The target is a tRNA/rRNA methyltransferase SpoU type domain-containing protein from Pseudomonadota.

Target sequence: MRGYFAIGSERISKAMNLGALMRTANAFGASFFFSIDAEHRLRAAYAADTSKTAGHIPYYQYDTIDEMQLPRGCQLVGVELTDDAVMLPTFRHPVQAAYILGPERGSLSPETIARCDHVVKIPTKFCINLSLAGAMVMYDRHLALGAYAPRPIMPGGVPGDGKLPG

Starting minibinder: SDEDVAVIEKYLALARKDPDVYVFLFLQRDPDAEEPFRVQVQVDGEPVDVFDFTAEEVRRLGLDPSNPGPVVVTADQ

The predicted pose of the binder on its target:
Amino acid sequence: MRGYFAIGSERISKAMNLGALMRTANAFGASFFFSIDAEHRLRAAYAADTSKTAGHIPYYQYDTIDEMQLPRGCQLVGVELTDDAVMLPTFRHPVQAAYILGPERGSLSPETIARCDHVVKIPTKFCINLSLAGAMVMYDRHLALGAYAPRPIMPGGVPGDGKLPG
Amino acid sequence: SDEDVAVIEKYLALARKDPDVYVFLFLQRDPDAEEPFRVQVQVDGEPVDVFDFTAEEVRRLGLDPSNPGPVVVTADQ
């Protein structure tokens, strides 16, 4: 079975962040987009905009994480700076995955973390903007699952296995 | 319509027989429309169709009108 991914957010509050995340998700070929407990004005604004074209990513809005529906076999991946999170560069992305980002301020709720099959972190000194974090996760998935050749390593690259000479 | 349901049923039949094919049915509700349920169809990740349906038509497709959400159909489902 071929893979797919979805991307979403919990308690997202800024229109610019939601728009950037959805546009980036569409560019990376996400199958659907979702939100949990999004700020009330955003819920109304995006309900009107999201239904008009055949090529539009379906967008699902839920009040609580318990109401969220994922396809059978889809694994939920939280993005969070916790000590026990897996570092994104080492993460094996599930073939069928939904990624969920936390709010502009604060963290994913304990209920959401409990629903996650995995929690990953982008290894940064400080929290970064959620839409940028989403873009990095989607790009990392794209690289990990995209069958690209390994990057060359100094000097001039080592084909295949990534080992350095000597 | 019966015709629109039949189109989706053809996609579902293909997905159920071919393990390399999957079909998304994205069920959403528009409570202001006469036919209040929208189903977007993706085949192997490509958007192919969008239809509006009644609750009865949604049930005929094997979807739950009370639970809008993404549904994936494969040979094992």
């Amino acid at each position: 079975m071929r893979g797919y991914f979805a991307i979403g957010s919990e308690r997202i509050s800024k229109a610019m962040n939601l728009g950037a995340l959805m546009r980036t998700a569409n560019a990376f070929g996400a199958s659907f987009f979702f939100s949990i407990d999004a700020e009330h004005r955003l819920r109304a604004a995006y309900a009107a905009d999201t239904s008009k074209t055949a090529g539009h990513i379906p967008y699902y809005q839920y009040d609580t994480i318990d109401e969220m529906q994922l396809p059978r076999g889809c694994q939920l991946v939280g993005v969070e700076l916790t000590d026990d999170a897996v570092m994104l560069p080492t993460f094996r992305h599930p073939v069928q995955a939904a990624y969920i980002l936390g709010p502009e301020r604060g963290s994913l709720s304990p209920e959401t973390i409990a629903r996650c099959d995995h929690v990953v972190k982008i290894p940064t000194k400080f929290c970064i903007n959620l839409s940028l974090a989403g873009a990095m996760v989607m790009y990392d998935r794209h690289l990990a699952l995209g069958a690209y050749a390994p990057r060359p390593i100094m000097p001039g690259g080592v084909p295949g296995d990534g080992k350095l000479p000597g | 319509s019966d015709e629109d349901v039949a189109v989706i049923e053809k996609y579902l039949a293909l997905a159920r027989k071919d393990p390399d094919v999957y079909v998304f049915l994205f069920l959403q509700r528009d409570p202001d429309a006469e036919e209040p349920f929208r189903v977007q169809v993706q085949v192997d990740g490509e958007p192919v169709d969008v239809f509006d349906f009644t609750a009865e038509e949604v049930r005929r497709l094997g979807l739950d009108p009370s639970n809008p959400g993404p549904v994936v159909v494969t040979a094992d489902q």

All structures and effects described here come from a prediction model rather than measurement, so real binding may differ.

## Design 1: Q42N+V71T

With Q42N+V71T, predicted affinity rises over the starting design. Q42, on the binder's second strand, hydrogen bonds to the backbone of target S31, and the shorter asparagine gives that bond up. Position 71, on the fourth strand, makes no lasting target contact as valine or threonine. The contacts don't explain the gain, and neither substitution can be credited alone. Both carry forward in the baseline, the best design so far.

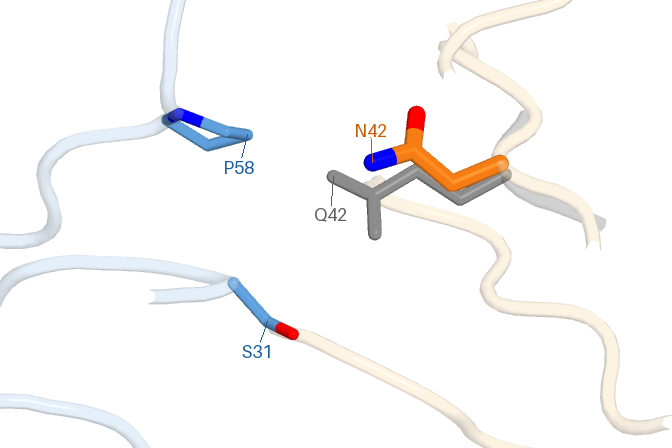
Q42N near target S31 and P58, with the old side chain in gray, the new one in orange and target residues in blue. Throughout, dashed lines are the polar contacts of just the one model drawn; some don't hold up in repeat predictions, and the text doesn't count them.

## Design 2: F26I+N67S

F26I+N67S comes out far behind in the prediction. In the baseline, F26 on the binder's first strand lies against target S31, F32, P58 and Y60, while N67, in a loop, rests against target Q69. The variant cannot be placed reliably on the target. Trading a broad aromatic ring for a branched side chain in a largely hydrophobic patch is a plausible cause, though this pair cannot establish it.

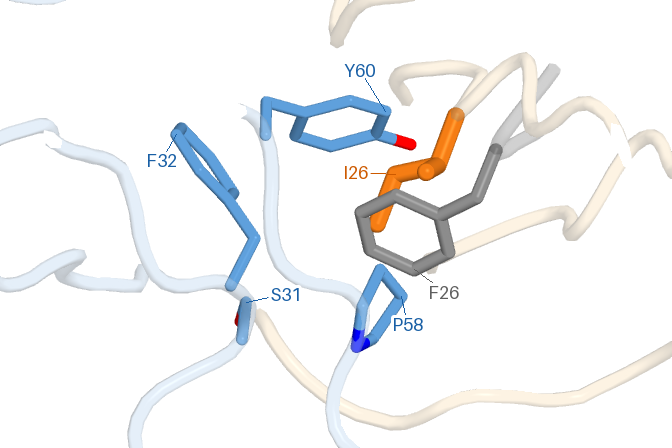
F26I with target S31, F32, P58 and Y60.

## Design 3: K17E+N67D

Predicted binding is reduced by K17E+N67D. Position 17, in the binder's first helix, stays clear of the target with either charge. At position 67, asparagine's contact with target Q69 fades to a graze with aspartate. A new negative charge near target E67 may be unwelcome, but the charge reversal in the helix could also contribute.

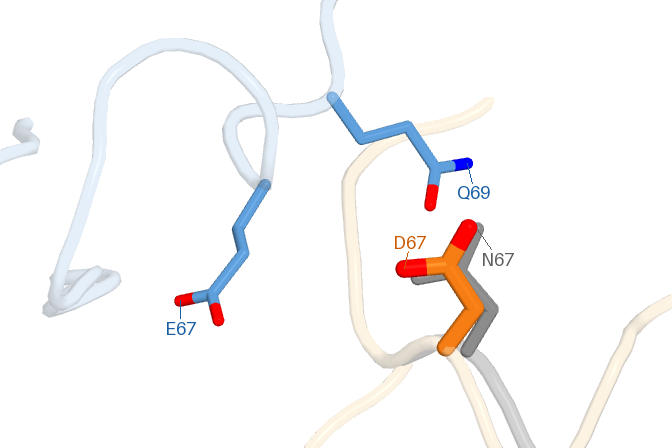
N67D beside target E67 and Q69.

## Design 4: V48P

V48P leaves predicted binding unchanged. V48, on the binder's third strand, has no regular target contact, whereas proline meets target G55, and binder Y22 picks up target G3. In exchange, binder P47 leaves target A54 and G55, and binder F24 leaves target F32. The gains and losses seem to cancel, and valine stays.

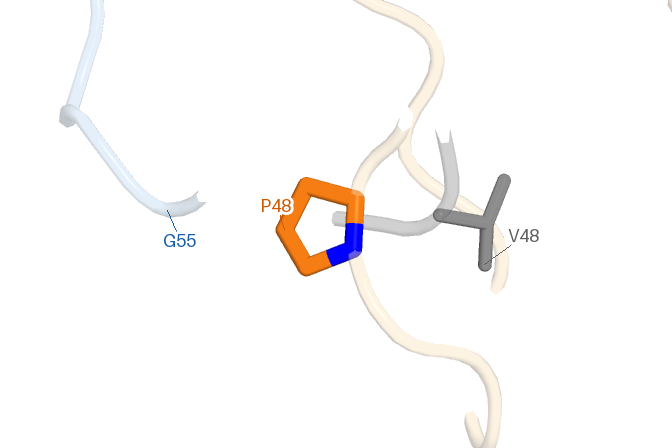
V48P next to target G55.

## Design 5: F24Y

Predicted affinity falls sharply with F24Y. F24, on the binder's first strand, sits against target Y4, S31 and F32, but tyrosine keeps only Y4. The sole chemical difference is a hydroxyl at the ring's tip, which needs both room and a hydrogen bond partner. A reasonable inference is that this spot is too tight to accept it.

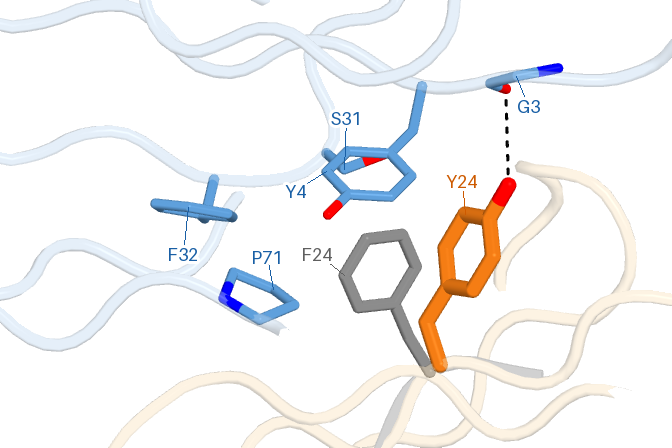
F24Y among target G3, Y4, S31, F32 and P71.

## Design 6: Q40F

Q40F comes out behind in the prediction. Q40, on the binder's second strand, hydrogen bonds to the backbone of target H56. Phenylalanine can lean on H56 but has no polar group to make that bond. Binder R38 also loses its bond to the target S51 backbone, and binder V50 and F24 part from target A54 and F32, respectively, although binder Y22 gains target G3. This loop of the target probably suits a slimmer, polar partner.

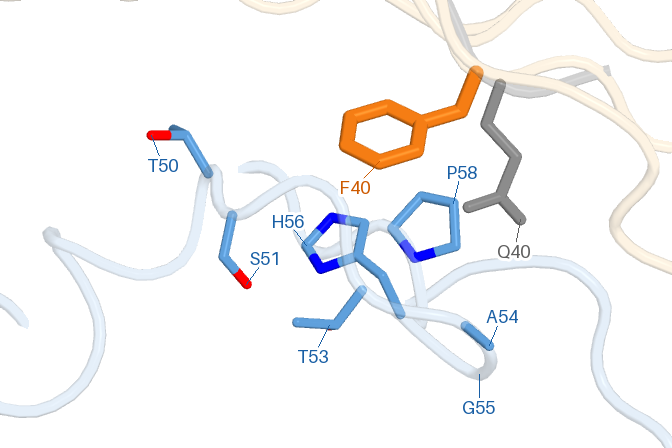
Q40F facing target T50, S51, T53, A54, G55, H56 and P58.

## Design 7: F26M

With F26M, predicted binding is greatly reduced. Methionine still reaches target S31, F32 and P58, but loses the ring's contact with Y60. Binder Q28 gains target P58 while losing its hydrogen bond to the target Y59 backbone, and the backbone bond from binder G69 to target Y60 also goes. Hydrophobicity alone appears insufficient: a flat, rigid ring may seat this strand better than a flexible chain. That would fit design 2 as well.

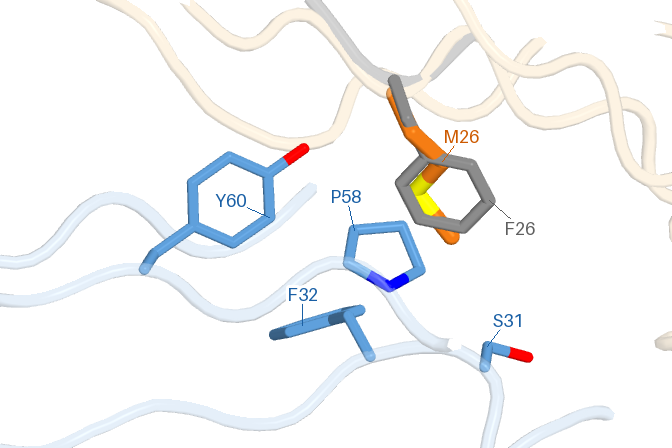
F26M against target S31, F32, P58 and Y60.

## Design 8: F24G

Predicted affinity rises with F24G. Glycine gives up the ring's contacts with target Y4, S31 and F32, and the surrounding interface adjusts. Binder Y22 gains target G3, and binder Q28 and Q40 settle against target P58. Meanwhile, binder F26 loses target Y60, Q28 loses its bond to the target Y59 backbone, and binder P47 leaves target A54.

Taken with F24Y, this suggests crowding at position 24: enlarging the ring makes matters worse, while removing it may let the surfaces fit more comfortably. It also shows that losing the F26 contact and Q28 bond need not be harmful, so those losses alone probably don't explain F26M. F24G joins the baseline.

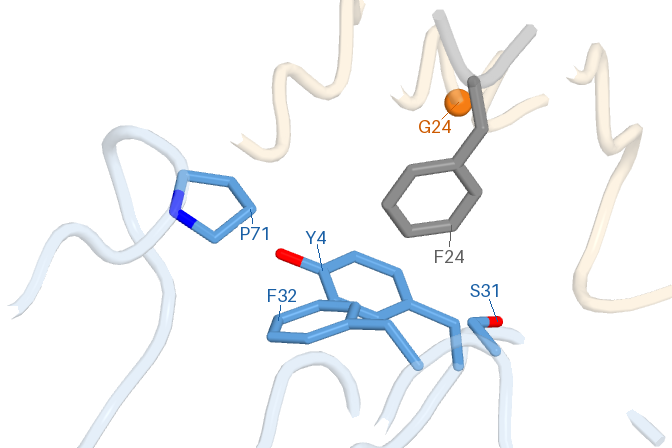
F24G with target Y4, S31, F32 and P71.

## Design 9: N42Q

Restoring the original glutamine with N42Q makes no real difference to predicted binding. Binder N42 only grazes target S31, whereas the longer glutamine rests against it and hydrogen bonds to both its backbone and side chain. Binder F26 also regains target Y60. The new bonds may merely replace bonds to water, which would explain why a richer interface brings no benefit. Asparagine stays.

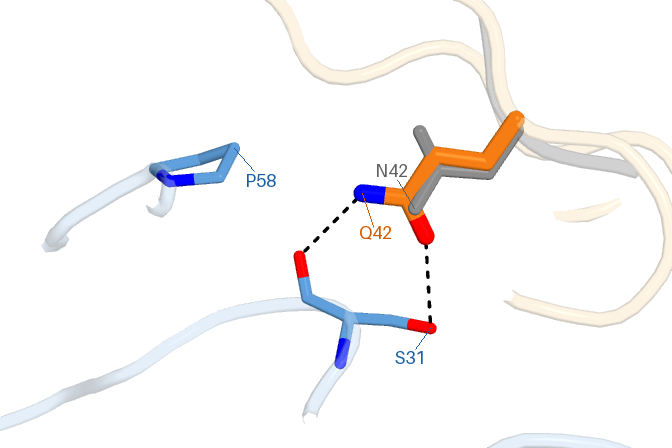
N42Q near target S31 and P58.

## Design 10: Q28I+P70E

Q28I+P70E lands far behind the baseline in the prediction. Q28, on the binder's first strand, lies along target P58 and Y60, and P70, on the fourth, nestles among target F32, Y60, Q69 and P71. No dependable binding pose emerges for the variant. Burying a charged glutamate among those rings would be costly, although the isoleucine may share the blame.

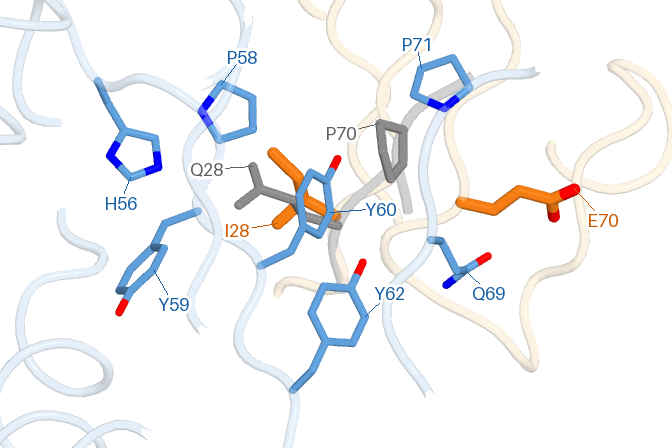
P70E and Q28I laid onto the baseline's pose, with target H56, P58, Y59, Y60, Y62, Q69 and P71.

## Design 11: L27S

L27S causes a steep fall in predicted affinity. L27, on the binder's first strand, hydrogen bonds through its backbone to target Y60, and serine keeps that bond. Yet the binder shifts: Q28 leaves target P58 and Y60, and Q40 leaves P58, while F26 gains Y60 and R38 reaches P58 and the H56 backbone.

Neighboring side chains on a strand point in opposite directions, so leucine probably faces the binder's own core. A small polar replacement could weaken the support for the binding face.

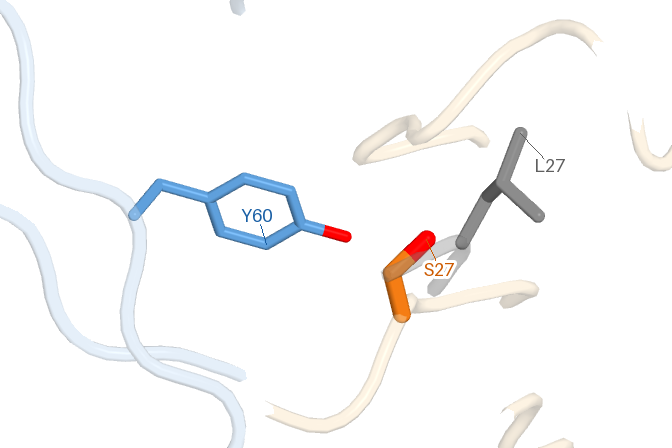
L27S beside target Y60.

## Design 12: R38V

Predicted binding holds steady with R38V. In this baseline, R38 on the binder's second strand only brushes target K52, and valine makes no lasting contact. The arginine seems to contribute little here, since its length and charge can go without cost. With nothing gained either, the baseline keeps it.

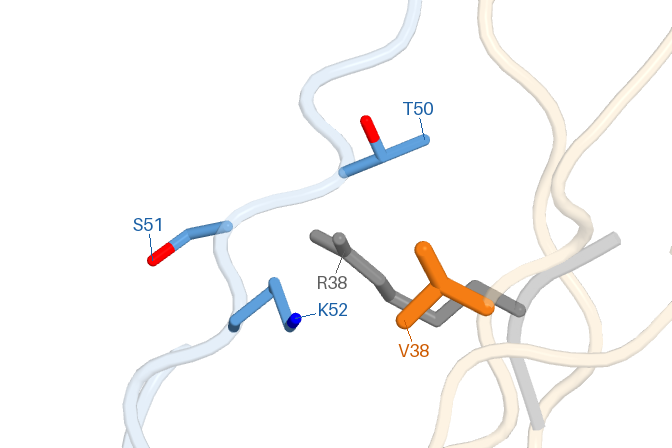
R38V near target T50, S51 and K52.

## Design 13: G69A

G69A comes out level with the baseline in the prediction. G69, on the binder's fourth strand, makes a backbone hydrogen bond to target Y60. Alanine loses that bond but touches target Q69. There appears to be room for a methyl group, and the new contact may offset the loss. Glycine is retained.

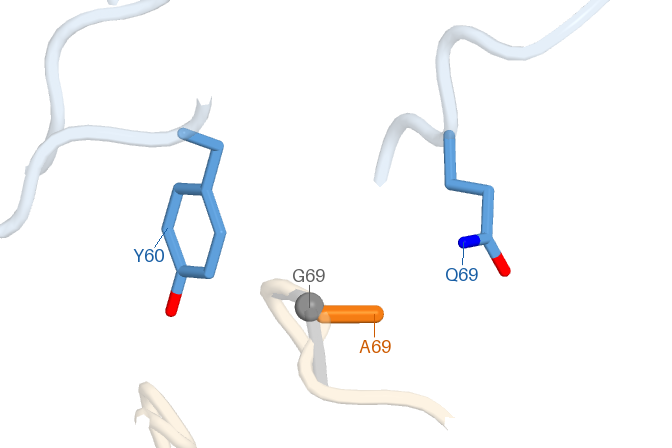
G69A with target Y60 and Q69.

## Design 14: P68M

With P68M, predicted binding is essentially unchanged. This binder loop position only skims target Y60 and Q69 with either side chain. The longer methionine finds nothing more to hold, which suggests a tolerant spot at the rim of the interface. It is not carried forward.

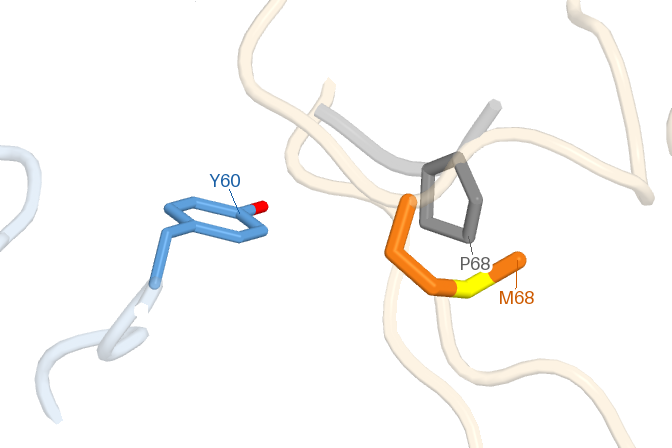
P68M near target Y60.

## Design 15: N67D+P70F

Predicted affinity falls a long way with N67D+P70F. In this baseline, binder N67 hydrogen bonds to target Q69, and binder P70 fits among target F32, Y60, Q69 and P71. The variant's placement is too uncertain to read new contacts from. Phenylalanine may be too large for proline's site, but N67D was also part of the setback in design 3, so the cause remains open.

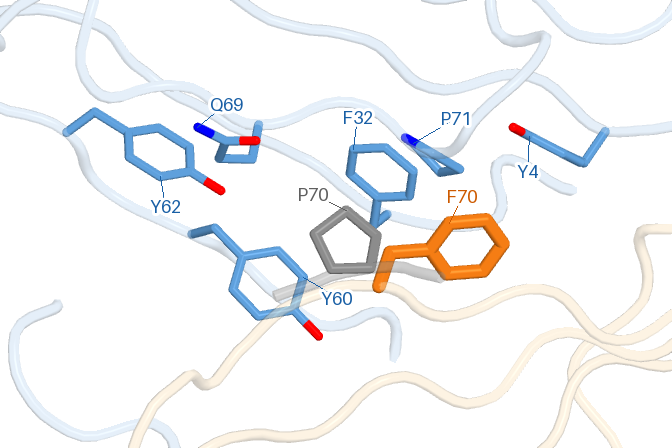
P70F among target Y4, F32, Y60, Y62, Q69 and P71.

## Design 16: P70L

P70L on its own greatly reduces predicted binding. Proline's contacts with target F32, Y60, Q69 and P71 give way to a complex with no trustworthy pose. Leucine is hydrophobic too, so the site probably needs proline's compact shape, its constraint on the backbone, or both. The same reading fits the glutamate and phenylalanine designs.

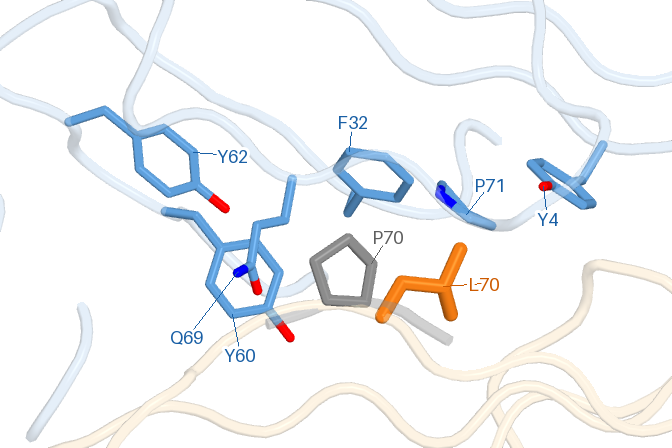
P70L among target Y4, F32, Y60, Y62, Q69 and P71.

## Design 17: D44N

D44N comes out behind the baseline in the prediction. D44, in a binder loop, lightly touches target M1 and G3, and asparagine loses even that. Binder Y22 leaves target Q96, meets R2 and hydrogen bonds to the G3 backbone, while the backbone of binder P19 bonds to R2. The negative charge may complement the target's positively charged N-terminal end, but the contacts give no clear explanation.

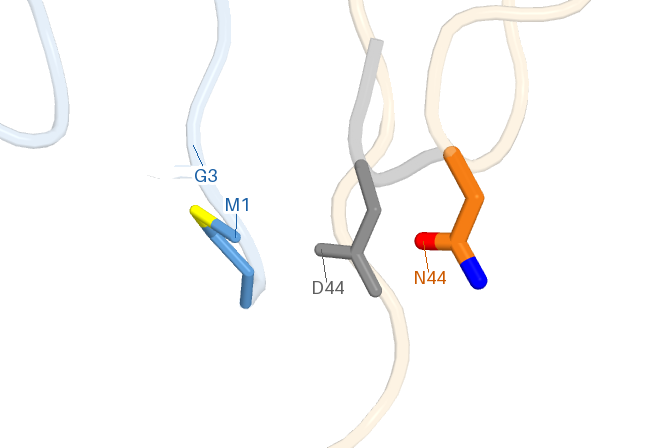
D44N near target M1 and G3.

## Design 18: D20S+N67S

D20S+N67S has no appreciable effect on predicted binding. Both positions lie in binder loops, where D20 forms a salt bridge with target R2 and N67 hydrogen bonds to target Q69. The serines only graze those partners, and binder R38 gains contact with target K52. These polar links appear dispensable, perhaps because water competes for them. Tolerance of N67S also points toward F26I as the trouble in design 2, although the baseline differs. Neither serine is kept.

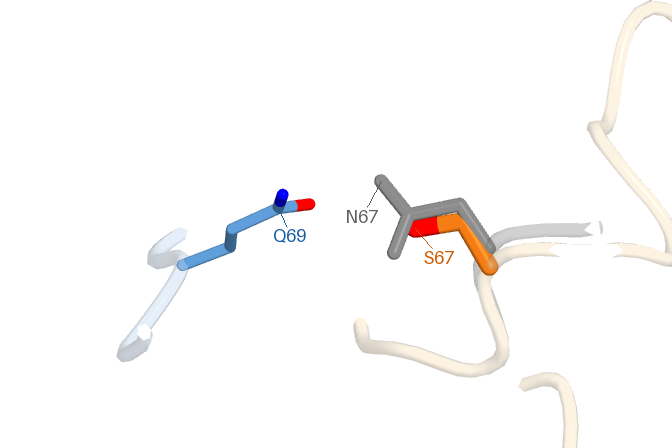
N67S beside target Q69.

## What the predictions favor

The best design overall is design 8, carrying F24G+Q42N+V71T. It comes out far ahead of the start in the prediction, with a confidently modelled interface.

Final sequence: SDEDVAVIEKYLALARKDPDVYVGLFLQRDPDAEEPFRVQVNVDGEPVDVFDFTAEEVRRLGLDPSNPGPTVVTADQ

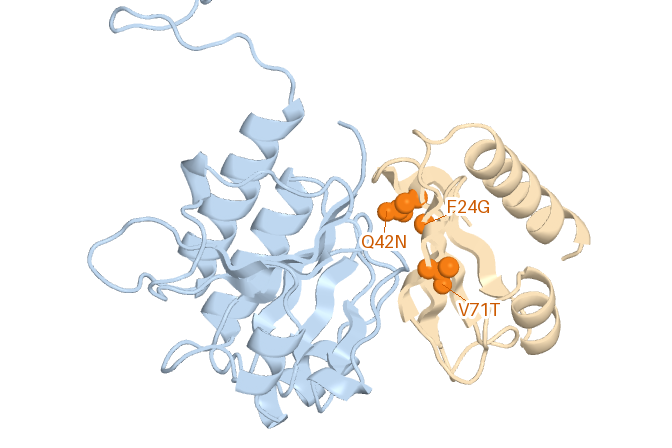
The whole final complex, with the target in pale blue, the binder in pale orange and side chains that differ from the start as orange spheres.

The predictions favor a close fit to the target's patch of F32, P58, Y60 and P71. Binder position 26 does best with phenylalanine against target S31, F32 and P58, and position 70 with compact proline beside target Y60. Position 27 contributes a backbone hydrogen bond to Y60, but also needs its leucine side chain, probably to support the fold. Position 24 does best as glycine, apparently because the target leaves little room there.

Around that center, binder Q28 and Q40 lie against target P58, V72 covers target Y4 and P71, and Y22 meets target G3, Y4, V95 and Q96, though Y22 and V72 are never varied. Glutamine is favored over an aromatic ring at binder position 40, and aspartate over asparagine at 44. Binder positions 20, 38, 42, 67, 68 and 69 accept at least some change, even at the cost of a hydrogen bond or salt bridge.

The predictions argue against enlarging the ring at 24, replacing F26 or P70, or putting a small polar residue at 27. Aspartate at 67 is suspect, but never appears alone. On this target, a good predicted fit seems to depend more on the shape of the central side chains than on extra polar contacts at the edge.